# Tuning a nanobody against an HNH nuclease domain-containing protein

The target is an HNH nuclease domain-containing protein: MDAALTRLVWQRAKGCCEYCQTPQAADEIAFQIDHVMARKHGGPTTVDNLCLSCFHCNSSKGSDIATLAPRTRRLVPLFNPRRQEWPRHFRWEGAYQVGRTQIGDATIVLLKINDPFRVDLRETLIEEGVFPPV

The starting nanobody, numbered sequentially along its chain, is: EVQLLESGGGEVQPGGSLRLSCAASGFTFSSYWMSWYRQAPGKQREWVSVIYRHGSTRYAESVKGRFTISRDNAKNTLYLQMSSLRAEDTAVYYCARKDFIGSEGGITSWGQGTLVTVKP

Structure prediction before any mutation:
């Protein structure tokens, strides 16, 4: 992937994970440019299929594009940062990311966004006055 | 310009203690997260500890309970108190200023390092 595309994806995301909004500056592991639809599923390497993700979201998502909603067990798509608006599916309740939709709920669960380690970090960032990002 | 000068390294026996210092200049020290990193011979640089502006601290699992990071904002100085030192703690230790708003890994500056050698 060329340097111009890499720069665009990082700038577009403002250096934050496009799933959990954690800033790269707060993480000791480099964020990755991820295919929203994985290449395994025919996803292209283009600006409209790439996002910035933290190590934990990237690792947990893998090549998945859908999962089971937590309460209904219905198959739903994961949140797509290139086609959907983050605030339509999520909100912050303190350091917890809360879903507004089944897509939001399923994404939070699959990506393990509220694991205690991640919540603890966000509590620190809130105390520092730098989370959530505007 | 940002300058970070580490000191306090040296040779120590296993179980011993050292206190590292980092003198900072060229920026408003109290406004930044400060970190320690280390690099052992033949290994990649690894994170050791961070102290936030409000005094919260975090540690790598390998040093938790043995190392204490602290800061003195009046003296623009970052510290690392190391105790119960082990051979695997032998490394060059680096002070780092962590730029929260940076988009590219979060470290904007670090120093030249100070060597800590724990004799076998």
């Amino acid at each position: 992937m060329d340097a111009a595309l890499t720069r665009l994806v990082w700038q577009r995301a403002k250096g934050c994970c496009e799933y959990c909004q954690t800033p790269q500056a707060a993480d000791e592991i480099a964020f990755q440019i991820d295919h929203v639809m994985a290449r395994k599923h025919g996803g292209p390497t283009t600006v409209d299929n790439l996002c910035l993700s933290c190590f934990h979201c990237n690792s947990s998502k893998g090549s998945d594009i859908a999962t089971l909603a937590p309460r209904t067990r219905r198959l739903v798509p994961l949140f797509n940062p290139r086609r959907q608006e983050w605030p339509r599916h999520f909100r912050w309740e303190g350091a917890y990311q809360v879903g507004r939709t089944q897509i939001g709920d399923a994404t939070i669960v699959l990506l393990k966004i509220n694991d205690p380690f991640r919540v603890d970090l966000r509590e620190t960032l809130i105390e520092e006055g730098v989370f959530p990002p505007v | 310009e940002v300058q970070l000068l580490e000191s306090g390294g040296g040779e120590v026996q296993p179980g011993g203690s050292l206190r590292l210092s980092c003198a900072a200049s060229g920026f408003t020290f109290s406004s930044y997260w400060m970190s320690w990193y280390r690099q052992a011979p033949g290994k990649q640089r690894e994170w050791v500890s961070v102290i936030y502006r409000h005094g919260s601290t975090r540690y790598a699992e390998s040093v938790k309970g043995r190392f204490t990071i602290s800061r003195d904002n009046a003296k623009n100085t970052l510290y690392l108190q190391m105790s119960s030192l082990r051979a695997e703690d032998t490394a060059v230790y680096y002070c780092a200023r962590k730029d929260f708003i940076g988009s590219e890994g979060g470290i904007t500056s670090w120093g030249q390092g100070t060597l800590v050698t724990v004799k076998p």

All structures and outcomes here come from computer prediction, with nothing measured at the bench.

## CDR1, CDR2 and the neighboring CDR3 contacts

The first step pairs the binder mutations Trp33→Tyr and His54→Asn, and predicted binding trails that of the starting design, which remains the current lead. In CDR1, Trp33 rests against target Ala26, Leu125, Glu128 and Val130, and both it and CDR2's His54 hydrogen-bond to that glutamate. Smaller side chains may cover this patch less well, but the variant has no reliable pose, and neither mutation can be singled out.

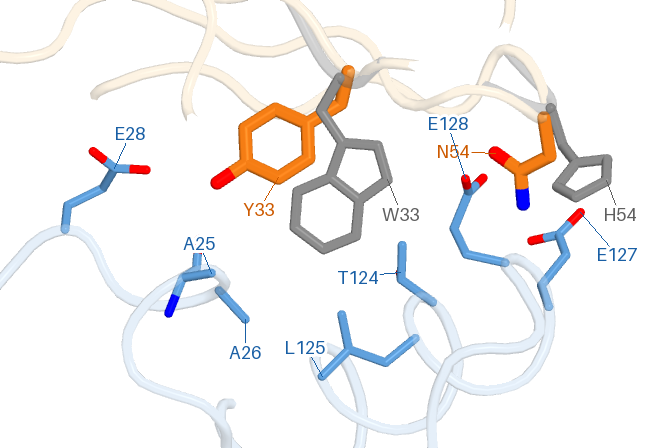
Trp33→Tyr and His54→Asn are overlaid on the earlier pose near target Ala26, Leu125 and Glu128, with old side chains gray, new ones orange and target residues blue. In every panel, a dashed line is a polar contact in that particular model; the text goes by what most predictions agree on, which may be fewer bonds.

For Arg53→Lys in CDR2, the computed result is parity with the current lead, so arginine stays. Arg53 forms hydrogen bonds and a salt bridge with target Glu128, whereas lysine only leans against it. A new contact between binder Lys98 and target Ala25 may offset the loss.

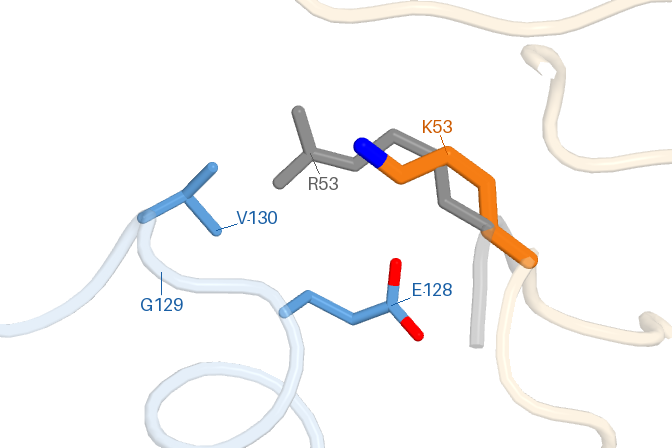
Arg53→Lys is shown beside target Glu128, Gly129 and Val130.

The binder with Phe100→Gly in CDR3 is predicted to underperform the current lead. The phenylalanine ring lies against target Val130. The variant cannot be placed with confidence, but glycine plausibly gives up that hydrophobic contact and loosens the loop.

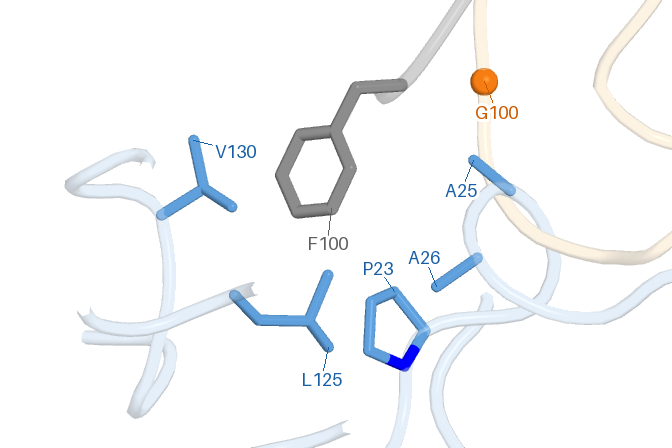
Phe100→Gly is overlaid on the earlier pose near target Pro23, Ala25 and Val130.

According to the prediction, the His54→Ser variant binds better than the current lead, and it takes over. Serine keeps the backbone and side-chain hydrogen bonds to target Glu128 while shedding histidine's packing against it. A compact hydroxyl may serve this carboxylate with less crowding.

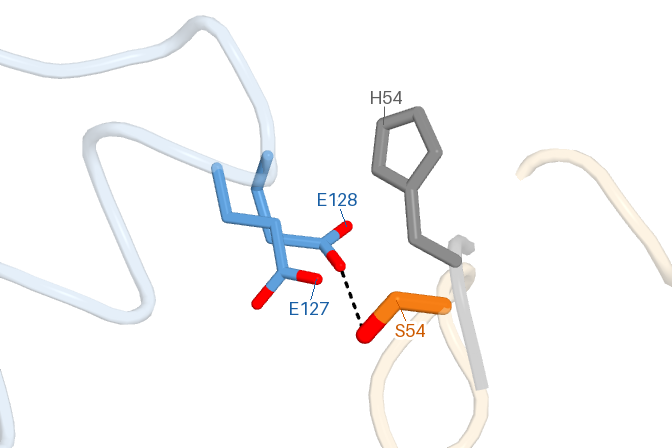
His54→Ser is shown beside target Glu127 and Glu128.

Modelled affinity after Arg53→Gly stands below that of the new lead. Glycine has no side chain to make the salt bridge with target Glu128, a likely cause, although no dependable pose emerges to confirm it.

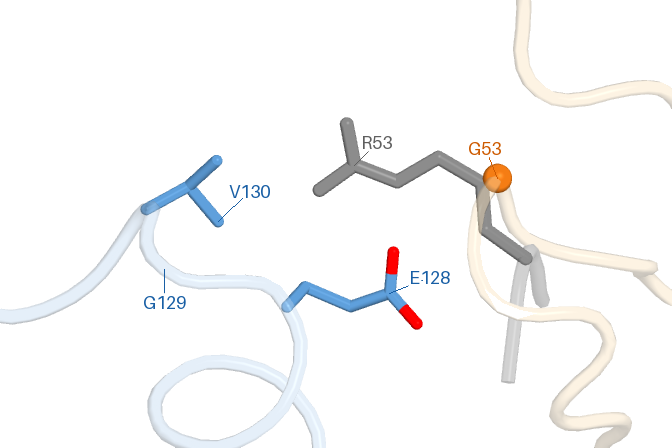
Arg53→Gly appears with target Glu128, Gly129 and Val130.

Model output for Trp33→Val with Glu104→Val shows essentially unaltered binding, and neither is kept. The nanobody shifts: Val33 only grazes target Glu128, Ser54 loses its hydrogen bonds to that residue, and binder Phe100 trades target Pro23 for Ala26.

Meanwhile, in CDR3, where Glu104 merely brushes target Trp10, Val104 nestles against target Gln24, Glu28, Ile29 and Ala30. Binder Gly105 and Gly106 gain backbone hydrogen bonds to target Asp27 and Ala25, respectively. These gains may balance the losses.

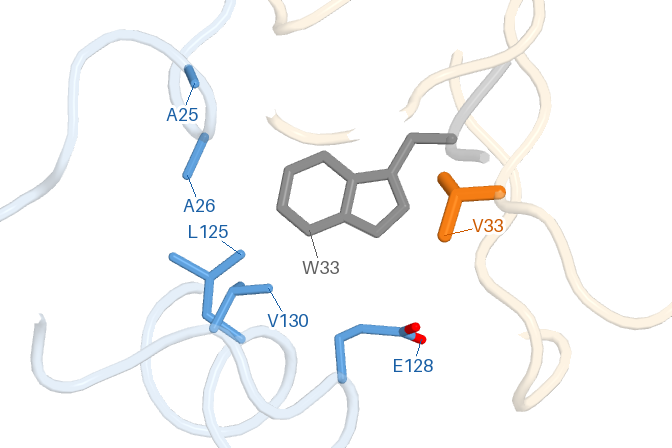
Trp33→Val is shown among target Ala26, Leu125, Glu128 and Val130.

## Along CDR2 and across to CDR3

Predicted binding by the Ser54→Asp variant falls far behind that of the current lead. There is no trustworthy pose, but chemistry suggests a reason: serine's hydroxyl can donate a hydrogen bond to target Glu128, while aspartate would bring one negative charge up against another.

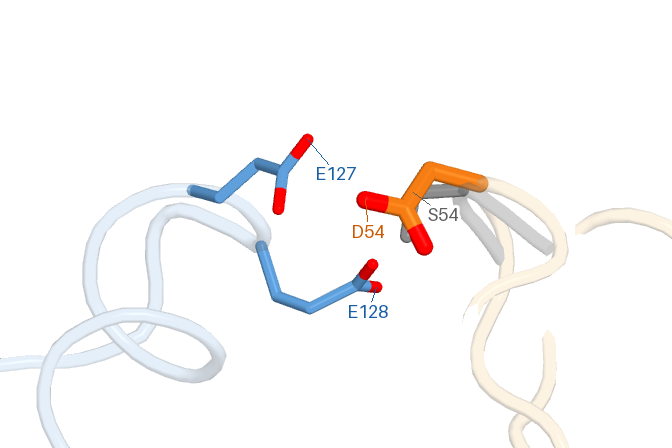
Ser54→Asp is overlaid on the earlier pose beside target Glu127 and Glu128.

The next step combines Tyr52→Leu with Asp99→Arg, and the computed result is a loss relative to the current lead. CDR2's Tyr52 lies against Thr124 and Glu128 on a target helix, while CDR3's Asp99 skims target Ala25. Losing the aromatic ring or reversing the charge could be responsible, and the variant's uncertain placement leaves the question open.

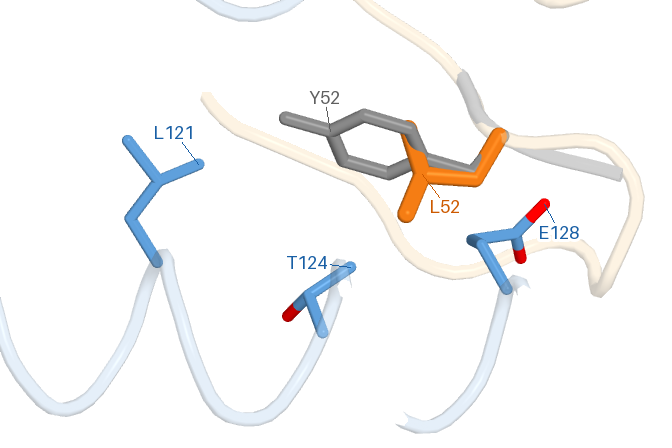
Tyr52→Leu is overlaid on the earlier pose near target Leu121, Thr124 and Glu128.

The binder with Arg53→Asn is expected to underperform the current lead by a wide margin. Asparagine can form hydrogen bonds, but lacks the reach and positive charge that arginine offers target Glu128. Without a reliable pose, the contacts cannot explain why it costs more than glycine.

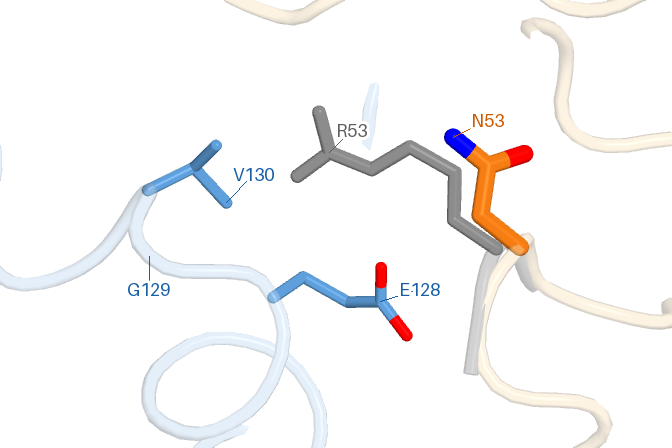
Arg53→Asn is shown next to target Glu128, Gly129 and Val130.

According to the prediction, Arg53→Lys, now made alongside Ser54, gives worse binding than the current lead, and the pose is unresolved. Lysine keeps the charge but lacks arginine's flat guanidinium group, which may better suit hydrogen bonding around target Glu128. The same mutation is neutral alongside His54, so its effect appears to depend on its neighbor.

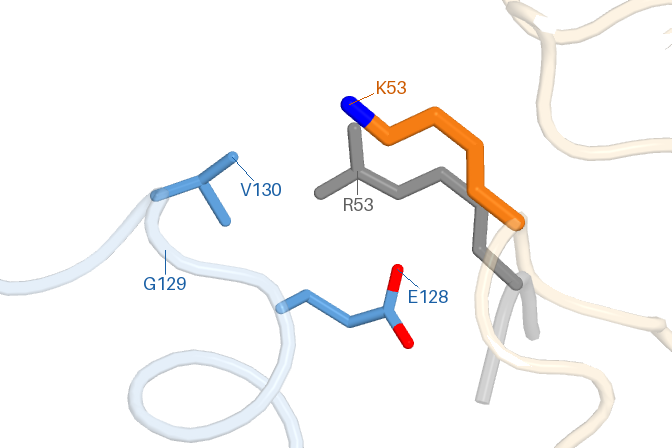
Arg53→Lys is drawn with target Glu128, Gly129 and Val130.

Computed affinity after Glu104→Leu stands level with that of the current lead, which is retained. Leucine settles against target Trp10, which glutamate hardly reaches. The hydrophobic pairing is chemically sensible, yet brings no evident benefit.

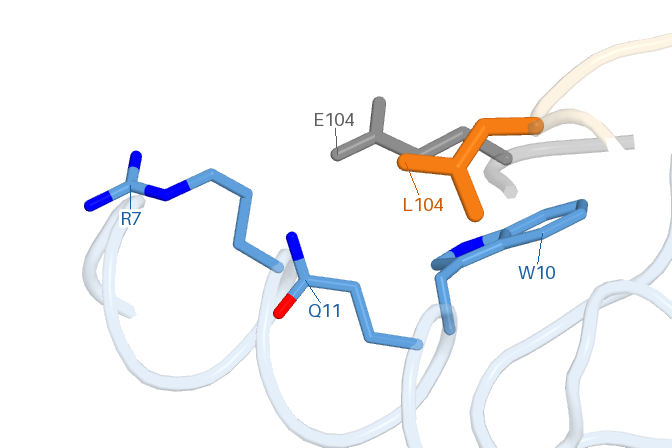
Glu104→Leu is shown near target Arg7, Trp10 and Gln11.

For Arg58→Val, the model reports severely impaired binding. In the current lead, this CDR2 arginine forms a salt bridge with target Glu28 and lies against target Leu121. Short, uncharged valine cannot supply the former and may not reach the latter, though its position is too uncertain to tell.

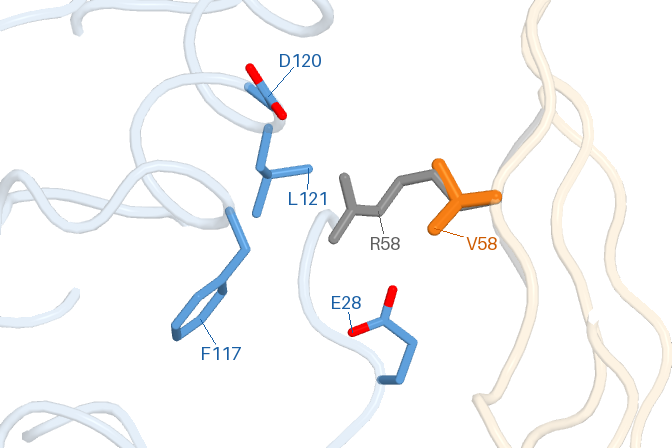
Arg58→Val is overlaid on the earlier pose near target Glu28, Phe117, Asp120 and Leu121.

## The glycine-rich stretch of CDR3

Predicted binding by the Glu104→Gly variant surpasses that of the current lead, and the mutation is carried forward. In place of a glancing contact with target Trp10, Gly104 makes backbone-to-backbone hydrogen bonds with target Lys14, Gln24 and Ala25. Glycine's small size and flexibility probably let the main chain approach in a way that glutamate, valine and leucine do not.

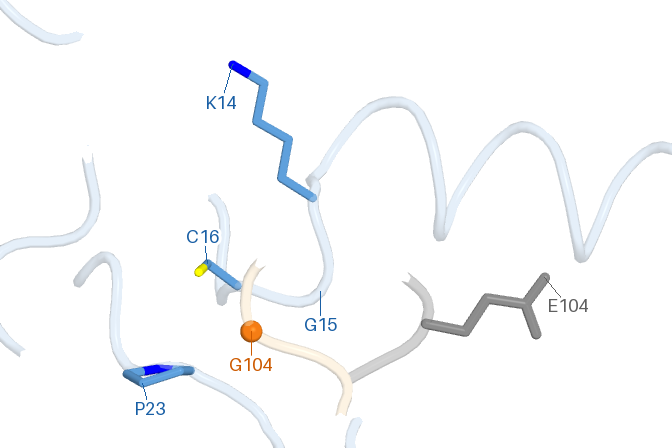
Glu104→Gly is shown near target Lys14, Gly15, Cys16 and Pro23, with the old binder overlaid on the new pose.

With Gly102→Thr and Gly106→Tyr together, the computed result is a large loss relative to the current lead. Binder position 102 has no lasting target contact either way. Tyr106 presses against target Gln24 and Ala25, where glycine only brushes Ala25, but binder Gly104 loses its backbone bonds to target Lys14 and Ala25. Added bulk may displace the loop, though the mutations' effects cannot be separated.

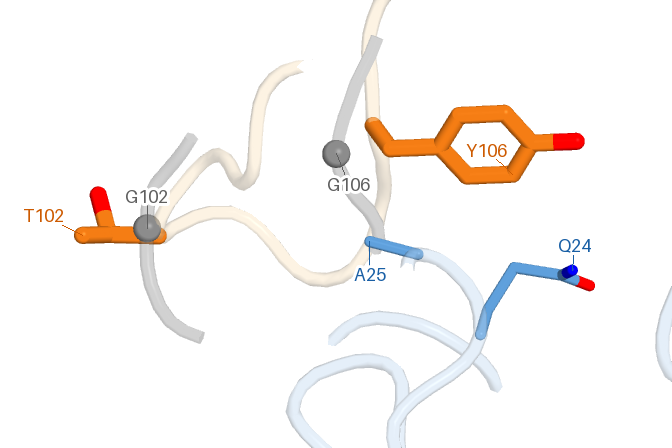
Gly102→Thr and Gly106→Tyr are shown with target Gln24 and Ala25.

The binder with Gly106→Glu alone is predicted to fall far short of the current lead. Glutamate makes fuller contact with target Ala25, and again binder Gly104 loses its backbone bond to that residue. This suggests that a side chain at position 106 interferes with the backbone pairing nearby.

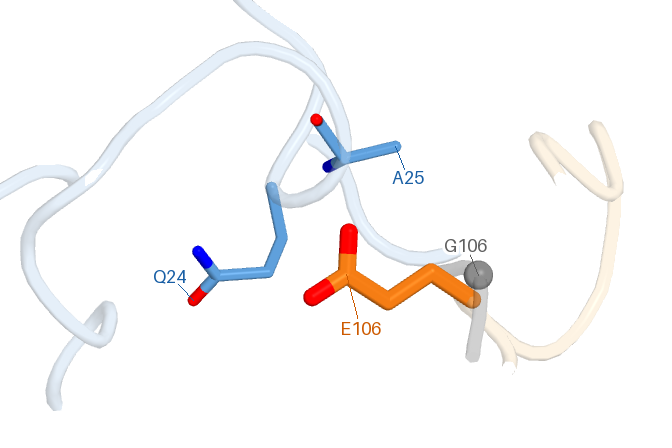
Gly106→Glu is shown beside target Gln24 and Ala25.

According to the prediction, the variant with Ser103→Lys and Gly105→Ala binds better than the current lead, and both are kept. Where serine just grazes target Lys14, the longer Lys103 lies against target Lys14, Pro133 and Val134. Binder Ala105, like the glycine before it, makes only light contact around target Lys14, Gly15 and Ala25. The added packing may help, but neither mutation is tested alone.

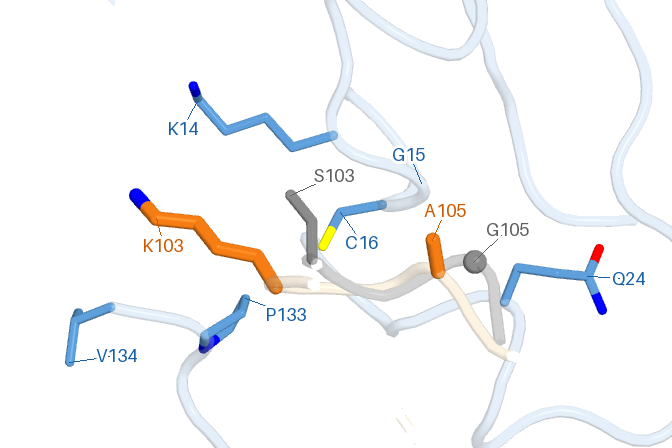
Ser103→Lys and Gly105→Ala are shown among target Lys14, Gly15, Pro133 and Val134.

## CDR2 at target Glu128

Modelled affinity after Arg53→Tyr stands far below that of the current lead. Tyrosine still rests against target Glu128 and hydrogen-bonds to it through the binder's backbone. The salt bridge and the bond to the glutamate's own backbone disappear, however, which suggests that packing cannot replace them.

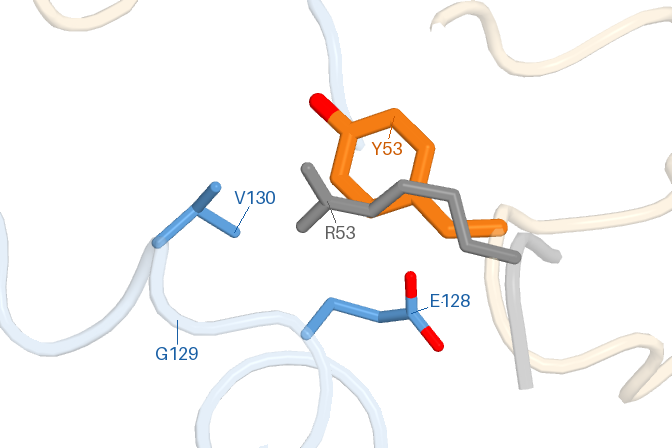
Arg53→Tyr is shown beside target Glu128, Gly129 and Val130.

## The whole interface

The best design of the series carries His54→Ser, Ser103→Lys, Glu104→Gly and Gly105→Ala. It is predicted to bind far better than the start, with moderate confidence in the modelled interface.

Its sequence is: EVQLLESGGGEVQPGGSLRLSCAASGFTFSSYWMSWYRQAPGKQREWVSVIYRSGSTRYAESVKGRFTISRDNAKNTLYLQMSSLRAEDTAVYYCARKDFIGKGAGITSWGQGTLVTVKP

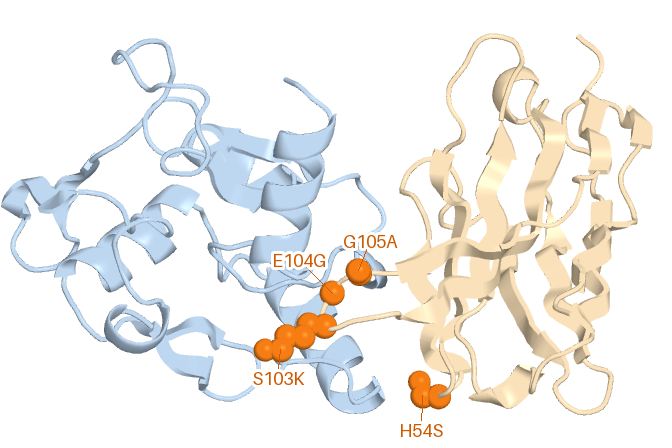
The final complex is shown with the target pale blue, the binder pale orange and side chains that differ from the start as orange spheres.

The predictions favor a binder that meets the target's glutamates with positive charges and hydrogen-bond donors: Arg53 and a small, neutral Ser54 for target Glu128, and Arg58 for target Glu28. Aromatic binder residues supply the surrounding packing. Phe100, against target Pro23, Ala25 and Val130, has the most direct support. Binder Trp33 and Tyr52 are changed only in paired mutations, and Trp47, against target Glu28, is untested.

In CDR3, the predictions favor glycine at 104 for backbone pairing with the target, glycine at 106 to leave room for it, and Lys103 together with Ala105, with the lysine reaching the end of the target chain. They argue against replacing either arginine, putting an acid at binder position 54, removing the ring at 100, or adding bulk at 106 at the expense of backbone hydrogen bonds.